# Fitting an antibody to a copper-binding protein from Reyranella

A surface that mixes acidic, basic and small nonpolar side chains poses a chemical problem: a binder must cover it while replacing the water around its polar groups with suitable partners. Here the surface consists of strands and loops of a copper-binding protein from Reyranella, possibly a single domain of it, and the binder is an antibody Fv. All structures and binding effects are computed estimates, untested by experiment.

Target: MIQEKAAPTDEPLASGRVVAVDRAASRITLEYRPIPALFLEGGTRIFHVDDPTSLKGLGPGDKVRFEVERDGRSYTIVRLVNSN

Starting Fv: VH: DVQLQESGPSLVKPSQTLSLTCSVTGDSITRDVWSWIRKFPGNRLEYMGYVKRDGGAYYNPSLKSRISITRDTSKNQYYLDLNSVTTEDTATYYCANEDDFYWGQGTLVTVSA VL: DIVLTQSPATLSVTPGNSVSLSCRASQSISYLLHWYQQKSHESPRLLIKYASTLESGIPSRFRGRGRGTRFRLSINSVETEDFGMYFCQQAFNFPFTFGGGTKLEIK

Computed backbone of the complex, before any changes:
């Protein structure tokens, strides 16, 4: 099934660098550039990750591109790619 | 806006199980990682473990499988069970949230005959 | 486990003077270090997150710095409400250990 209107928009994926990975909790700490759609002014934050297999092979220093959604007080990465 | 409050007995006898409840208001416990931390006499802090978004838990190896952290999402509560306690488990126990640094007020549990 | 060593264990200071507290990690933790203040009968209060980011509502006289294994918390012109315990915590690798604390007391 095709994703509901796969946001094939001009909006680029968000950008970040891995600072730490908590595979057990399916979380990643990123130093990230501003994400205007979520009103986030670049910084460091913990992101929860929907698909823990996307954390495979990631470690501190790796560069990533990601799609993120807000869920209450937390932020969840719904797509994560290594962009080294 | 998020509040955490510990509850449970203040006195537990050696060899018994220490059981504490953390009641959370202002957020759903299914959306974050929730931890237990204790402070011994003498001001040493120990990170005990956490329960994650899917209900699984991870524990500090120093507790040697004596620890269990569980939750009840319908009550928005999570729990600490620490088995086979000794006087060395006397401490102030805190519940805490990882993403936003909220802490409960702490509850002193004394383990004494 | 990552060991955090705080020094000095006790620091006596006259209000108005400035102090610096040290936290040293047994391995690199990047900048994933938090500083807490804890006064008697209170919960820990976050002061600085990620080594240098001042938490909202914390006075600007508090300043954190460091990266890797060496971190410092500075308090410029100590006020009477600043006396108490100070702890560092690493957020790099589980378990997220704490330093042994520095007691800041009136001289």
């Amino acid at each position: 099934m095709i994703q509901e209107k796969a946001a094939p928009t001009d909006e680029p994926l968000a950008s970040g660098r891995v600072v730490a990975v908590d595979r057990a909790a399916s979380r990643i700490t990123l130093e990230y550039r501003p994400i205007p759609a979520l009103f986030l002014e670049g910084g460091t934050r913990i992101f929860h990750v929907d698909d823990p297999t996307s954390l495979k092979g990631l470690g501190p220093g790796d560069k990533v591109r990601f799609e993120v959604e807000r869920d209450g007080r937390s932020y969840t990465i719904v797509r994560l790619v290594n962009s080294n | 806006d998020v509040q955490l409050q510990e509850s449970g007995p203040s006195l537990v006898k050696p060899s018994q199980t220490l059981s504490l409840t953390c009641s959370v208001t202002g957020d759903s416990i299914t959306r974050d990682v929730w931890s237990w931390i204790r402070k011994f006499p003498g001001n040493r802090l120990e990170y005990m473990g956490y329960v994650k978004r899917d209900g699984g838990a991870y524990y500090n190896p120093s507790l040697k499988s004596r620890i269990s952290i569980t939750r009840d999402t319908s009550k928005n509560q999570y729990y600490l069970d620490l088995n086979s306690v000794t006087t060395e488990d006397t401490a102030t126990y805190y519940c805490a949230n990882e993403d936003d640094f909220y802490w409960g007020q702490g509850t002193l549990v004394t383990v004494s005959a | 486990d990552i060991v955090l060593t705080q020094s000095p264990a006790t620091l006596s200071v006259t209000p108005g003077n400035s102090v610096s507290l040290s936290c040293r990690a047994s391995q690199s933790i990047s900048y994933l270090l938090h500083w807490y203040q804890q006064k008697s009968h209170e919960s820990p209060r976050l002061l600085i997150k990620y080594a240098s980011t001042l938490e909202s509502g914390i006075p600007s006289r508090f300043r954190g710095r460091g990266r890797g294994t060496r971190f410092r918390l500075s308090i410029n012109s100590v006020e009477t409400e600043d006396f108490g315990m100070y702890f560092c915590q690493q957020a790099f690798n589980f378990p997220f250990t704490f330093g042994g604390g520095t007691k800041l007391e009136i001289k």

HC and LC mark the antibody's heavy and light chains, each numbered sequentially; residues without a prefix belong to the target. Each candidate is made from, and compared with, the best design so far.

## 1. HC Tyr58Phe

Predicted affinity falls sharply with HC Tyr58Phe, in CDR-H2. The tyrosine rests against Ala24, whereas the phenylalanine variant cannot be placed reliably on the target. Only a hydroxyl is removed, and the contacts do not explain its importance.

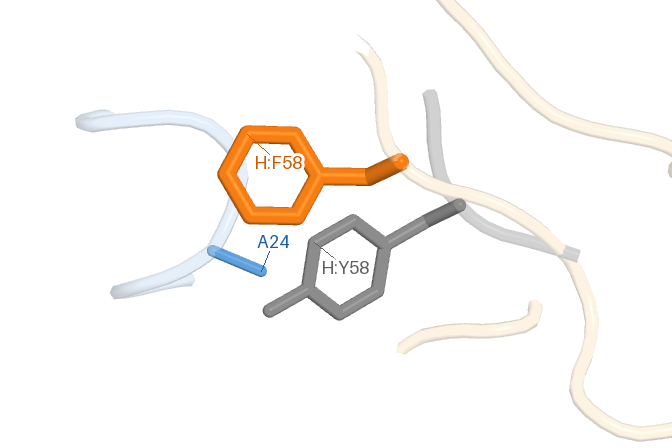
HC Tyr58Phe beside Ala24, with the old side chain gray, the new one orange and the target blue. Here and below, any dashes link polar atoms that lie close in one sampled model; the text counts only contacts that most of the models share.

## 2. LC Ser30Asp

LC Ser30Asp, in CDR-L1, ranks about level and is not kept. Serine grazes Val19; aspartate packs against it and forms a salt bridge with Arg17, while LC Tyr31 gains contact with Glu31. The cost of desolvating the charges may cancel these gains.

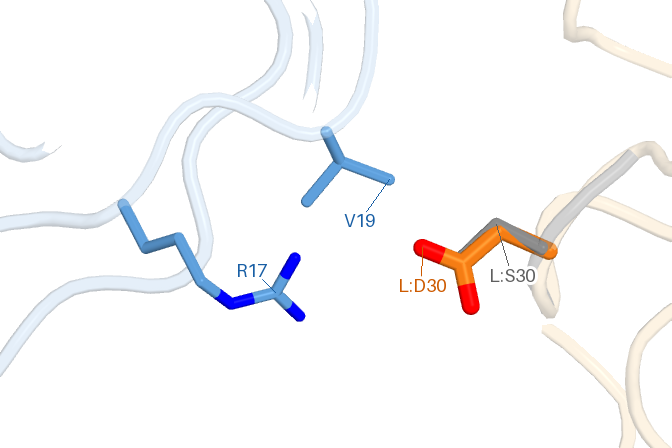
LC Ser30Asp with Arg17 and Val19.

## 3. HC Arg31Ser and LC Tyr50Arg

Together, HC Arg31Ser in CDR-H1 and LC Tyr50Arg in CDR-L2 are expected to hurt greatly. Originally, HC Arg31 lies against Asp71 and makes a backbone hydrogen bond to Ser74, while LC Tyr50 covers Thr44. The variant has no dependable binding mode, and this candidate cannot apportion the blame.

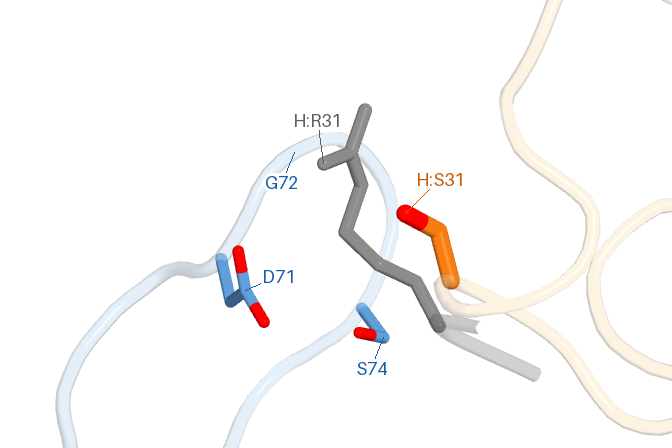
HC Arg31Ser, overlaid on the earlier design's pose, near Asp71, Gly72 and Ser74.

## 4. HC Tyr58Arg

HC Tyr58Arg ranks better and becomes the best design so far. Arginine preserves the contact with Ala24 and adds a salt bridge to Asp22. Its long stem can pack while its charged tip reaches the carboxylate, which probably accounts for the gain.

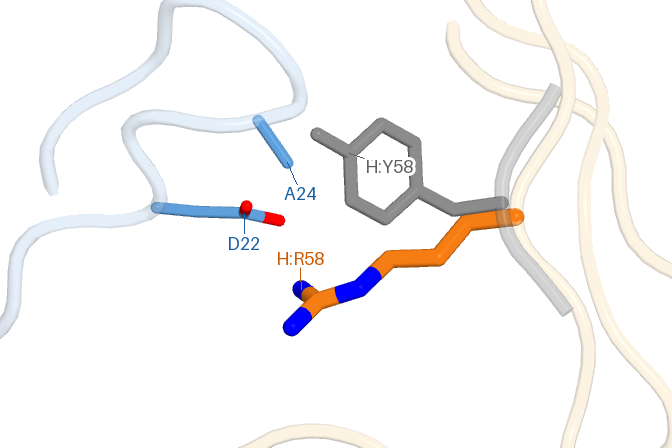
HC Tyr58Arg with Asp22 and Ala24.

## 5. HC Arg53Tyr

With HC Arg53Tyr, in CDR-H2, predicted affinity is much lower. In the best design so far, this arginine lies against His48 and pairs with Asp71. Tyrosine cannot supply the positive charge, a plausible reason why no convincing complex emerges.

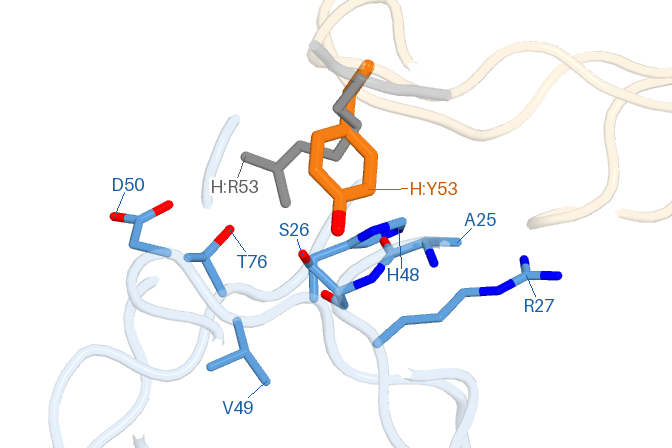
HC Arg53Tyr, overlaid on the earlier design's pose, with nearby residues including Arg27, His48 and Thr76.

## 6. HC Asp27Leu

The CDR-H1 mutation HC Asp27Leu ranks far worse. Aspartate sits against Arg73, and with leucine the antibody's placement becomes uncertain. Although similar in size, leucine offers no negative charge to complement that arginine.

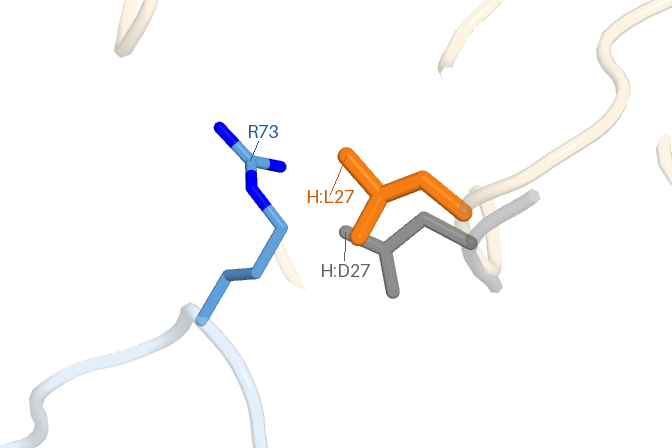
HC Asp27Leu beside Arg73.

## 7. HC Arg53His and LC Phe96Arg

Predicted affinity falls steeply when HC Arg53His is combined with LC Phe96Arg in CDR-L3, and no reliable pose results. Histidine, shorter and mostly neutral, is a poor substitute for the arginine that pairs with Asp71. LC Phe96 only brushes Asp22 and Arg27, so an arginine there could meet both attraction and repulsion. Either mutation might be responsible.

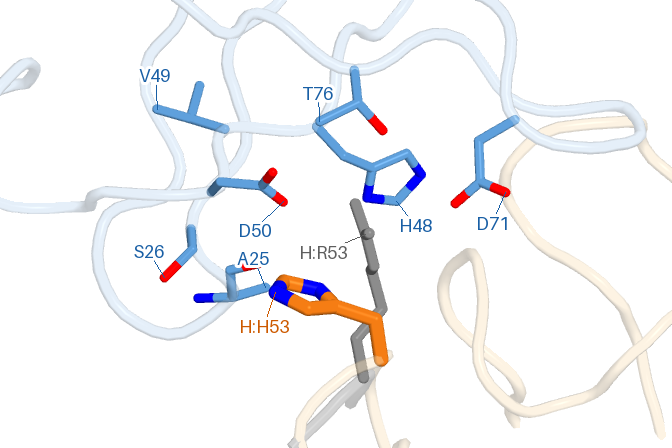
HC Arg53His, overlaid on the earlier design's pose, with nearby residues including His48, Asp71 and Thr76.

## 8. LC Tyr31Val

LC Tyr31Val, in CDR-L1, is expected to hurt substantially. Tyrosine packs against Val19 and Thr44 and hydrogen-bonds to the latter. Valine has less reach and no polar group, which may explain why the variant lacks a well-defined pose.

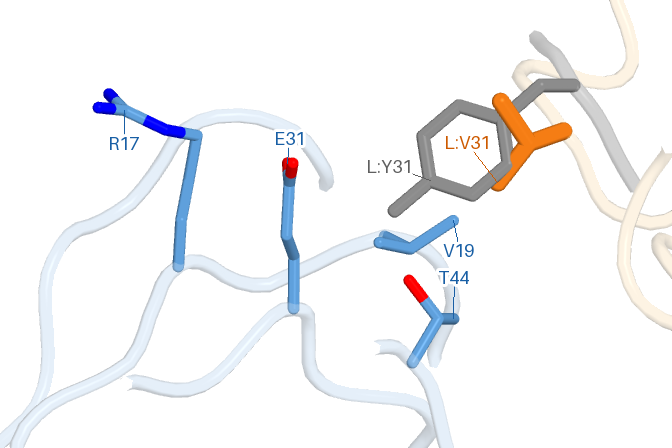
LC Tyr31Val with Arg17, Val19, Glu31 and Thr44.

## 9. HC Val33Gln

The candidate carrying HC Val33Gln in CDR-H1 ranks much worse. Valine packs against Arg27, while glutamine yields no trustworthy complex. A longer, polar side chain may fit poorly where a compact hydrocarbon supports the arginine.

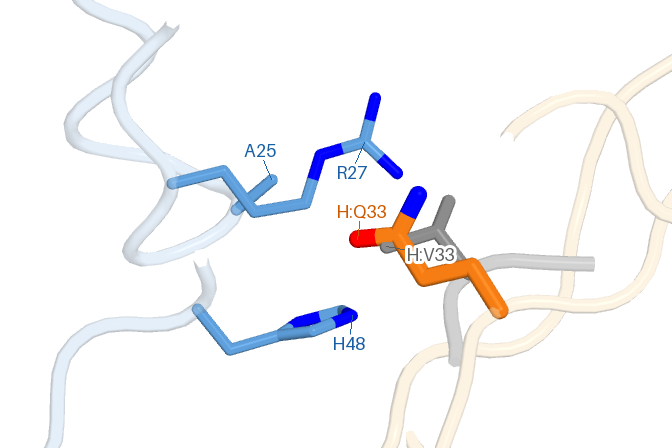
HC Val33Gln with Ala25, Arg27 and His48.

## 10. LC Phe96Tyr

Predicted affinity rises with LC Phe96Tyr, and the mutation joins HC Arg58 in the best design so far. The added hydroxyl turns a glancing contact with Asp22 into a hydrogen bond, giving the carboxylate another donor without adding charge near Arg27. HC Asp32 also gains a hydrogen bond to His48, so the benefit may be partly indirect.

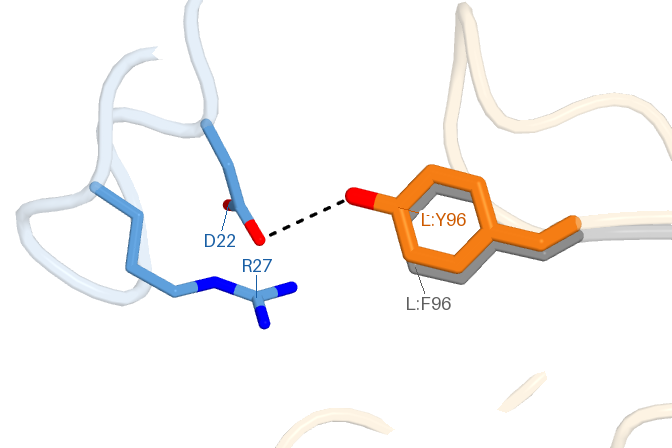
LC Phe96Tyr with Asp22 and Arg27.

## 11. LC Ala91Ile

LC Ala91Ile, in CDR-L3, ranks far worse. Alanine makes no consistent contact with the target, yet isoleucine leaves the binding mode unresolved. The contacts offer no explanation, though the extra bulk could disturb neighboring loops.

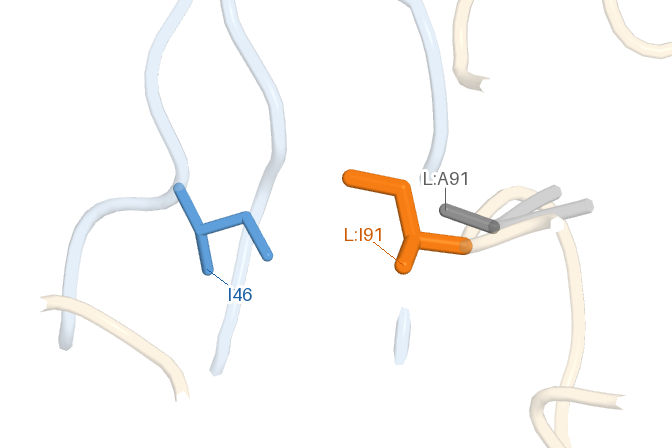
LC Ala91Ile near Ile46.

## 12. LC Tyr31Asn

Predicted affinity is far lower for LC Tyr31Asn, which gives no credible pose. Asparagine can form hydrogen bonds, but it lacks the ring that covers Val19 and Thr44. With the surrounding residues unchanged, it may be too short to replace tyrosine.

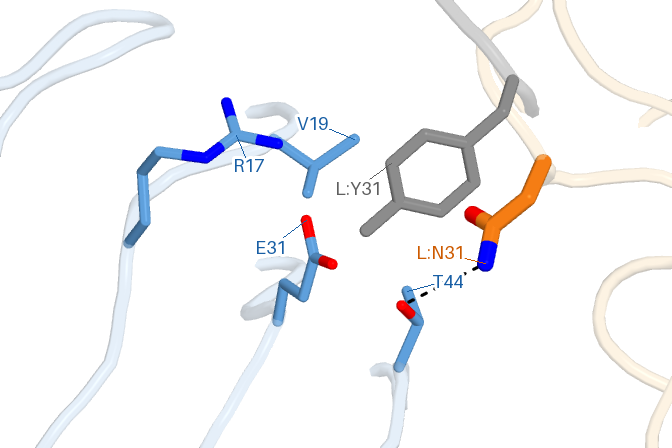
LC Tyr31Asn with Arg17, Val19, Glu31 and Thr44.

## 13. HC Arg31Ser

On its own, HC Arg31Ser is expected to hurt badly. The arginine now forms a salt bridge with Asp71 alongside its backbone hydrogen bond to Ser74. Serine cannot replace that charge, and the complex becomes uncertain. This mutation could therefore account for candidate 3, leaving the effect of LC Tyr50Arg unknown.

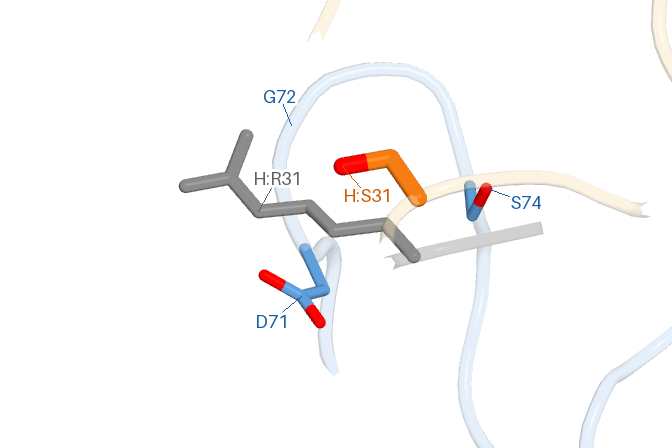
HC Arg31Ser, overlaid on the earlier design's pose, near Asp71, Gly72 and Ser74.

## 14. HC Lys52Ala

HC Lys52Ala, in CDR-H2, ranks much worse. Alanine still touches Ala25 but loses lysine's hydrogen bond to the Ala24 backbone. Elsewhere, HC Tyr50 gains packing on Asp22 and HC Arg53 a hydrogen bond to His48, while HC Asp32, HC Arg58 and HC Asp99 lose contacts with His48, Ala24 and Ile46, respectively. The lysine thus appears to help position the wider interface.

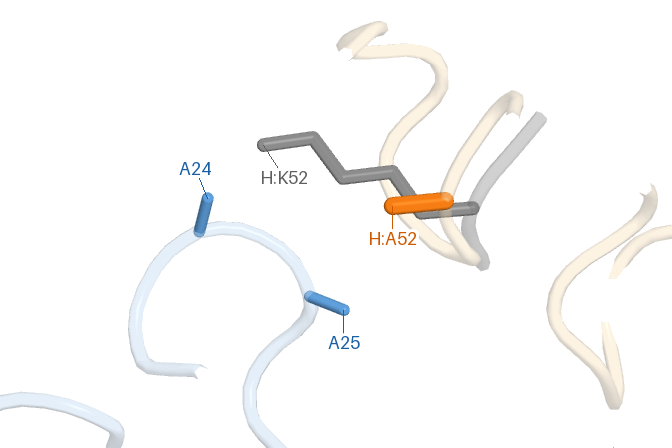
HC Lys52Ala with Ala24 and Ala25.

## 15. LC Tyr31Asn and LC Leu32Ala

Predicted affinity rises sharply when LC Tyr31Asn is paired with its CDR-L1 neighbor LC Leu32Ala, and both are kept. Asparagine gives up tyrosine's packing but retains a hydrogen bond to Thr44. Alanine only skims Val19, where leucine packed against both Val19 and Thr29. LC Tyr50 gains contacts with Thr29 and Arg45, and framework residue LC Arg67 pairs with Glu31, although HC Arg31 loses its bond to Ser74.

Shrinking both side chains may let the light chain settle closer. Comparison with candidate 12 shows that the effect of asparagine depends on its neighbor; LC Leu32Ala alone is untested.

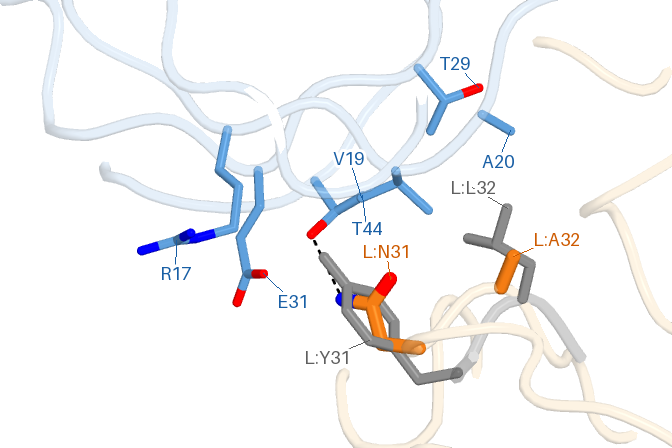
LC Tyr31Asn and LC Leu32Ala with nearby residues including Val19, Thr29, Glu31 and Thr44.

## What the target asks of a binder

The best design overall carries HC Tyr58Arg, LC Phe96Tyr, LC Tyr31Asn and LC Leu32Ala. It ranks far better than the starting Fv and has a confidently modeled interface.

Final Fv: VH: DVQLQESGPSLVKPSQTLSLTCSVTGDSITRDVWSWIRKFPGNRLEYMGYVKRDGGARYNPSLKSRISITRDTSKNQYYLDLNSVTTEDTATYYCANEDDFYWGQGTLVTVSA VL: DIVLTQSPATLSVTPGNSVSLSCRASQSISNALHWYQQKSHESPRLLIKYASTLESGIPSRFRGRGRGTRFRLSINSVETEDFGMYFCQQAFNFPYTFGGGTKLEIK

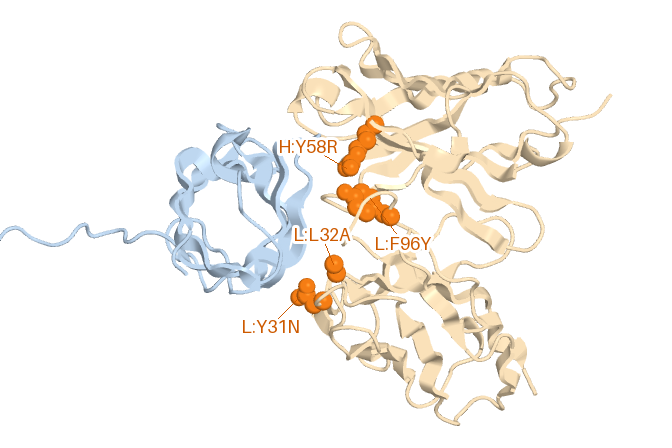
The final complex, with the target pale blue, the binder pale orange and the side chains that differ from the start as orange spheres.

The predictions favor surrounding Asp22 with a positive charge and hydroxyl donors, supplied by HC Arg58, HC Tyr50 and LC Tyr96. The nearby Ala24 backbone takes a hydrogen bond from HC Lys52. Target arginines suit acidic partners: HC Asp27 for Arg73, and HC Asp99 for Arg27, with compact HC Val33 alongside. Arginines are favored at HC 31 and HC 53, near Asp71, although their salt bridges do not persist in the final model.

Around Thr44, the predictions favor a small donor at LC 31 paired with alanine at LC 32, while LC Tyr50 provides packing and LC Arg67 meets Glu31. They argue against shrinking LC 31 alone, enlarging LC 91, putting glutamine at HC 33 or phenylalanine at HC 58, and removing the charges at HC 27, 31, 52 or 53.